Target, the ribonuclease VapC from Pseudomonadota: MRYMLDTNICIYLIKNDPAHVAKKFAHLNYGDAVISVITLAELRFGAFISKYREQEEQAILGLLEDIPVLSFDETITFSYAKLRAAIPDRRKDALDRLIAAHAVAADCILVTNNEADFKDYPNLTWENWVSGC

Starting binder, a 118-residue nanobody: QVKLEESGGGLVQAGGSLRLSCAASGRTYSIYATGWFRQTPGKERELVAAIKLIGGRTHYADSVKGRFTISRDNAKSTVYLQMNSLKPEDTAVYYCAARDNSSEYLYWGPGTQVTVSS

Predicted structure:
């Protein structure tokens, strides 16, 4: 069983707040939790525009010591098409849809604190590590 | 750049407990992991326990598993080593050390003596 962490969960790990997210993560073996390269792109953009850029870039490097990054390749586009076709609400965040498709294609449980954004995607399994303690 | 200061060492009877503290100052955002090492005269320093400051993952030497616990308080930039069920062979100078994203521990405290008597 493998988890894919969304961007906000990664930020909670970096800040160690809430602490129980870090506790759940700490019990995992290396490779049990991954991130999409889409999530890494979002983290790097946030750091790039931050007035604390050096600190935030260092934090991302520290996160990546324990969390492998999964590439988004063309095979994932089939999962994306199915998820987008199944959800008629065009207001869904395009990056969230890509991450959801990646989690489905990689057979991962998506970890998020925003389950309302993801609950309607078909074949997506998710957990909320913030509220589900 | 990063300065480390240990505290909490001393003399304790076998079976007793001590808690070591390692306070970090300076560019603490560059620290990826903090470790406790120990050294007896004539031997090389050995890693006892380490904690990654993001995610909180820990590592322990086999000789201390189940007896020692490493933890952190990121708000205070402090790492702790709780040492329980102490044995005379735990007697050593204990050093706090930190590394950045390299695998080398480059920042070291001055060390604190822990002595466990029979």

The site was largely helical. It combined nonpolar target residues (L13, I14, F25, L61, L63) and the small A59 and G62 with polar Q55 and Q58 and acidic E54, E65 and D66. Loops contributed N16 and L28 to Y30.

All structures and binding effects described here were computed, not measured. Numbering is sequential along each chain and follows no antibody scheme.

## Variant 1

The binder mutations I54W in CDR2 and S103K and L106S in CDR3 ranked lower than the starting design. Neither sequence could be placed reliably on the target, so contacts offered no explanation.

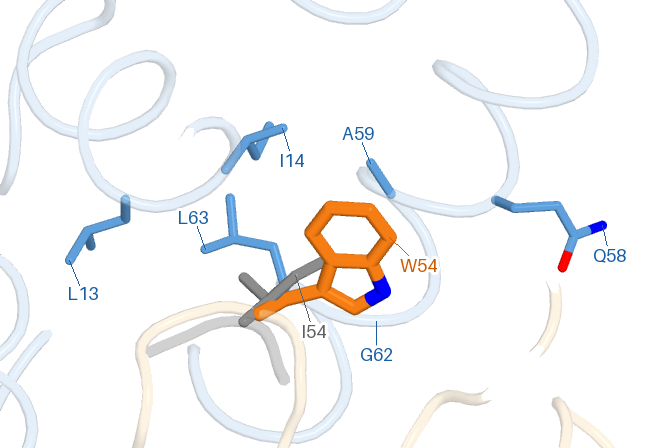
I54W near target I14, A59 and G62, with the old side chain gray, the new one orange and target residues blue. In every panel, a dashed line is a polar contact in that particular model; the description keeps to bonds found in a majority of the models.

## Variant 2

G55S and R57S in CDR2, with R99H in CDR3, also ranked worse than the start. Two arginines and a flexible glycine were replaced, but the binding position remained uncertain and the cause could not be traced.

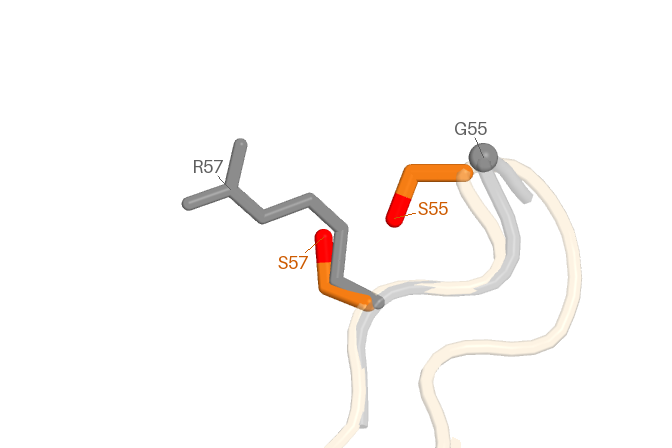
R57S and G55S, with the old binder laid onto the new pose and no target residue close enough to draw.

## Variant 3

Y32F in CDR1 was predicted to strengthen binding greatly and gave the best design so far. The nanobody now took a well-defined position, with its F32 against target L61, G62 and E65. Glycine leaves room on a helix surface for a flat ring, and tyrosine's hydroxyl may have been costly to bury there.

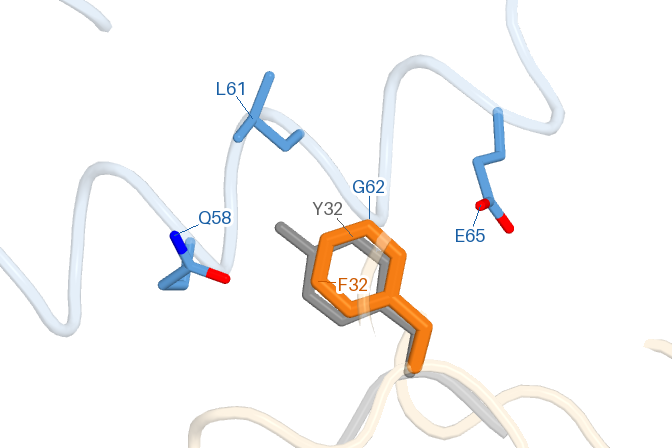
Y32F beside target Q58, L61, G62 and E65.

## Variant 4

With R99G in CDR3, predicted affinity decreased sharply from that of the Y32F design. The binder's R99 had formed a salt bridge with target E65, which glycine cannot do. The variant had no reliable placement, suggesting that this ion pair helped anchor the nanobody.

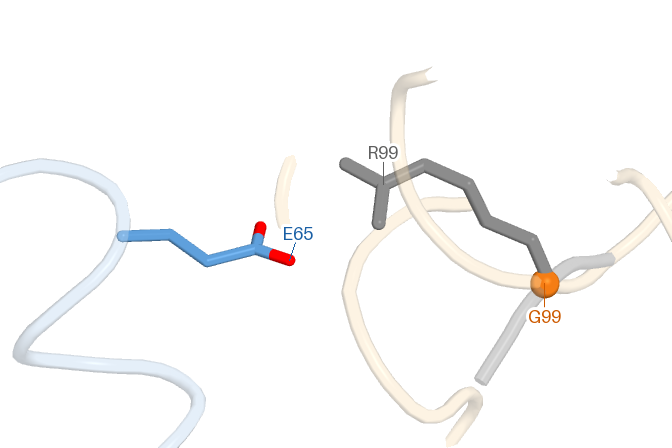
R99G near target E65, with the variant laid onto the earlier design's pose.

## Variant 5

R57H in CDR2 made the nanobody far less likely to bind, by the model. Its R57 had rested against target F25 and D66, formed a salt bridge with D66 and hydrogen-bonded to the L28 backbone. Histidine only grazed target A26, L28 and D66, probably being too short and too weakly charged to take over.

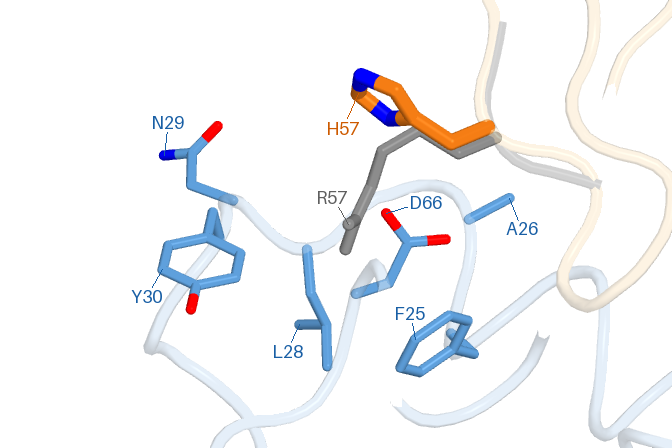
R57H among target F25, A26, L28 and D66.

## Variant 6

I54W, S103K and L106S, this time added to the Y32F design, ranked lower than it. The binder's W54 kept isoleucine's contacts with target I14, G62 and L63 and added A59, while its F32 reached target Q58. However, its K52 lost a hydrogen bond to the target G62 backbone, which may have outweighed the extra packing. Binder positions 103 and 106 made no lasting contact before or after.

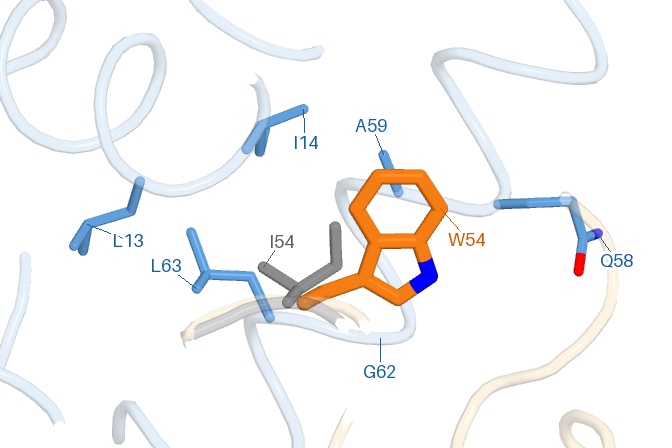
I54W beside target I14, A59, G62 and L63.

## Variant 7

Combining R27H and F32R in CDR1 with I54L in CDR2 ranked far worse, with no dependable pose. The binder's R27 had formed a salt bridge with target E54, and its I54 had nestled against target I14, G62 and L63. Losing that bridge, reshaping position 54 or putting a charge where F32 had lain could each have contributed.

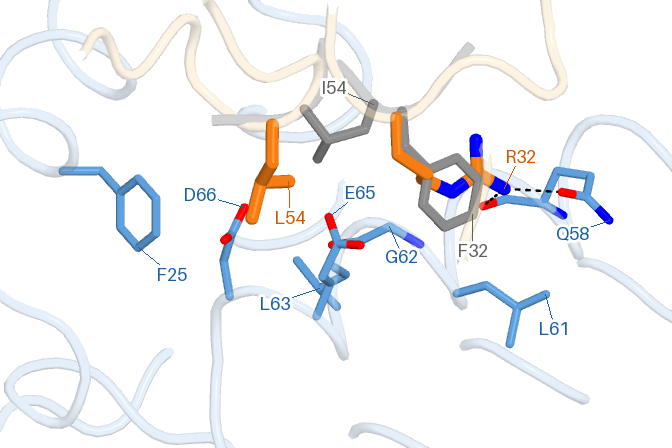
I54L and F32R near target L61, G62, L63 and E65.

## Variant 8

F32L was predicted to weaken binding. Leucine still met target L61 and G62 but no longer E65. The binder's K52 gained contact with target D66, and its N101 with L61, but the hydrogen bond from K52 to the G62 backbone disappeared. A branched side chain apparently covered this helix less well than a flat ring.

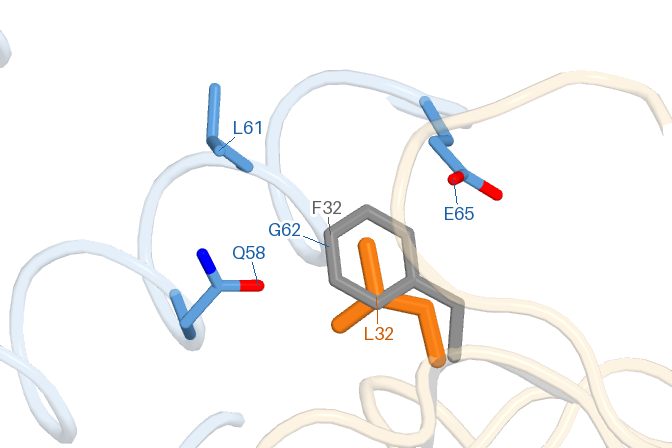
F32L beside target L61, G62 and E65.

## Variant 9

S30N in CDR1 left the ranking essentially unchanged and was not carried forward. Serine and asparagine both just brushed target Q58, consistent with a position at the rim of the interface.

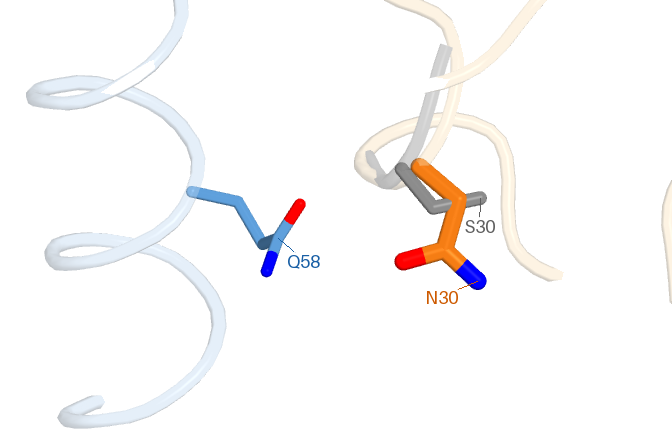
S30N next to target Q58.

## Variant 10

Predicted affinity decreased steeply with Y29Q in CDR1 plus G56D and R57K in CDR2, and the pose became uncertain. The binder's Y29 had lain along target E54, Q55 and Q58, while its G56 had skimmed A26. The variant gave up that aromatic ring and R57's guanidinium group while adding an acid near an acidic site, and any of these might have hurt.

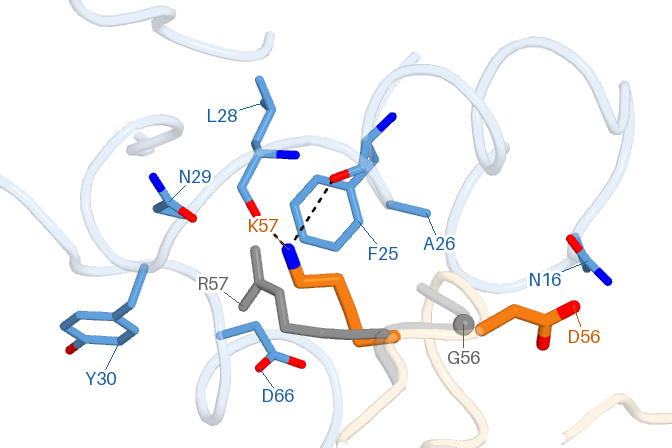
R57K and G56D near target F25, A26, L28 and D66.

## Variant 11

F32W, I54V and R57G together ranked far lower, and no reliable pose emerged. They enlarged the ring on target G62, shortened the side chain facing I14 and removed the arginine paired with D66. Losing R57 may have been enough, so tryptophan and valine could not be judged individually.

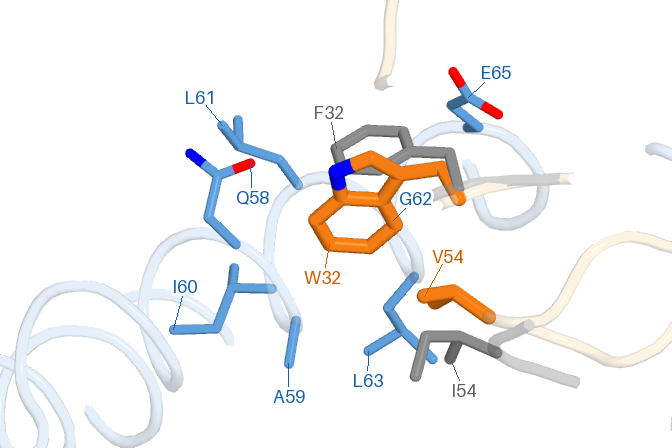
I54V and F32W near target L61, G62, L63 and E65, with the variant laid onto the earlier design's pose.

## Variant 12

By the model, R57Y was much less likely to bind. The nanobody lost its defined position. Tyrosine could in principle stack on target F25, but it cannot form a salt bridge with D66, so bulk was apparently no substitute for arginine's polar interactions.

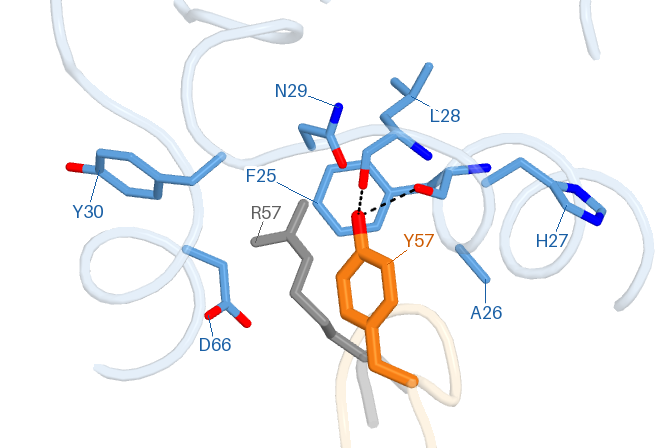
R57Y near target F25, L28 and D66.

## Variant 13

R99K was predicted to weaken binding greatly, leaving the placement unresolved. Lysine kept the positive charge, so charge alone did not seem sufficient. Pairing with target E65 probably depended on arginine's longer reach or its flat, hydrogen-bonding guanidinium group.

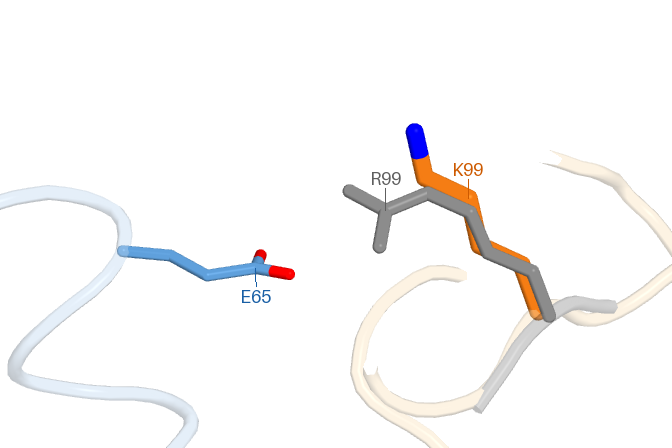
R99K near target E65.

## Variant 14

L53S and I54W in CDR2, with L106S in CDR3, ranked higher than the Y32F design and became the best design so far. The binder's W54 contacted target I14, Q58, A59 and G62, giving up isoleucine's contact with L63. Its G55 gained a backbone-to-backbone hydrogen bond with target L13, while its R72 lost a hydrogen bond to N16. Binder positions 53 and 106 had no persistent target contact before or after.

Variant 6 had shared I54W and L106S but carried S103K instead of L53S. Here the hydrogen bond from binder K52 to target G62 survived. Serine at 53 may have let CDR2 settle around the tryptophan, but no single mutation was isolated.

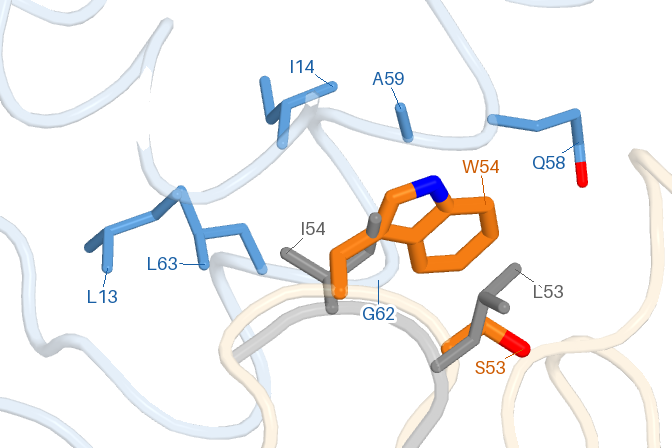
I54W and L53S near target L13, I14, Q58, A59 and G62.

## Variant 15

R57K, R99S and N101L ranked far worse than variant 14 and could not be placed with confidence. The binder's N101, in CDR3, had only lightly touched target L61 and E65. Replacing the arginines that paired with target D66 and E65 seemed the likelier cause, since each had been sensitive on its own.

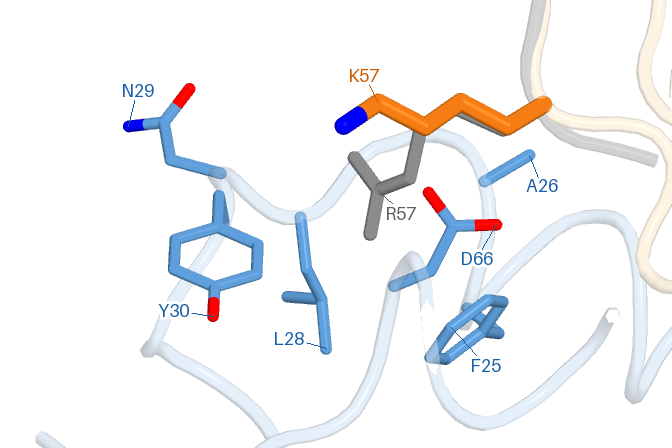
R57K near target F25, L28 and D66, with the variant laid onto the earlier design's pose.

## Variant 16

F32L, now made in variant 14, decreased predicted affinity by a large margin. Leucine contacted target Q58 and L61, losing G62 and E65. The backbones of binder S30 and D100 gained hydrogen bonds to target Q58, and binder K52 gained contact with D66. But the hydrogen bonds from binder K52 to target G62 and from binder G55 to target L13 vanished, as did W54's contact with Q58. The F32 ring may therefore have helped hold CDR2 in place on the target.

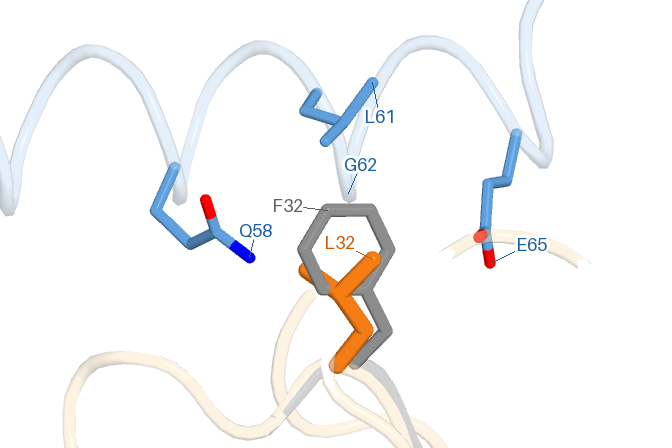
F32L beside target Q58, L61, G62 and E65.

## Variant 17

R57H ranked far lower when made in variant 14, this time without a trustworthy pose. The revised CDR2 apparently still relied on arginine's contacts with target F25, L28 and D66.

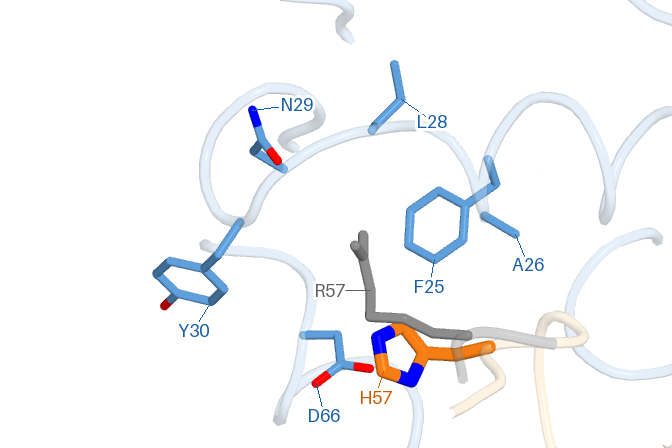
R57H near target F25, L28 and D66.

## The final design

Variant 14 was the best overall. It carried Y32F, L53S, I54W and L106S, ranked far better than the start and had a confidently predicted interface.

Final sequence: QVKLEESGGGLVQAGGSLRLSCAASGRTYSIFATGWFRQTPGKERELVAAIKSWGGRTHYADSVKGRFTISRDNAKSTVYLQMNSLKPEDTAVYYCAARDNSSEYSYWGPGTQVTVSS

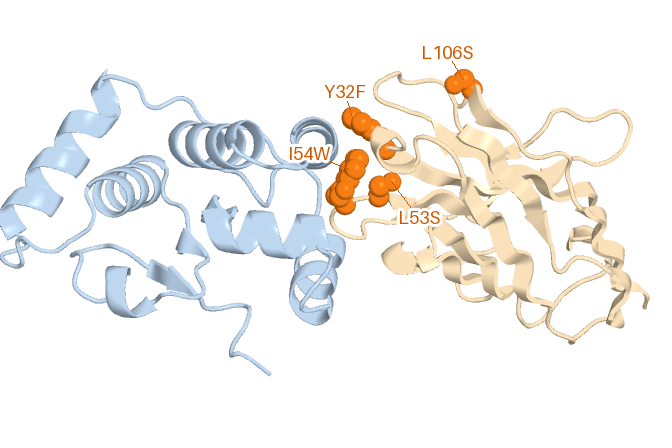
The final complex, with the target pale blue, the binder pale orange and side chains that differ from the start as orange spheres.

The predictions favored phenylalanine at binder position 32, lying over target L61, G62 and E65, and arginines at 57 and 99, paired with target D66 and E65. The binder's K52 bridged the same acids and hydrogen-bonded to the target G62 backbone, while its R27 and Y29 engaged target E54. These last three looked worth keeping, although none was tested alone.

At binder position 54, tryptophan against target I14, Q58, A59 and G62 was favored only in the combination with S53 and S106, where binder G55 also bonded to the target L13 backbone. Position 30 tolerated a small polar swap. The predictions argued against tyrosine or leucine at 32, histidine or tyrosine at 57, and glycine or even lysine at 99. Overall, they favored aromatic rings on the target's helical surface, with arginines reaching the acids beside it.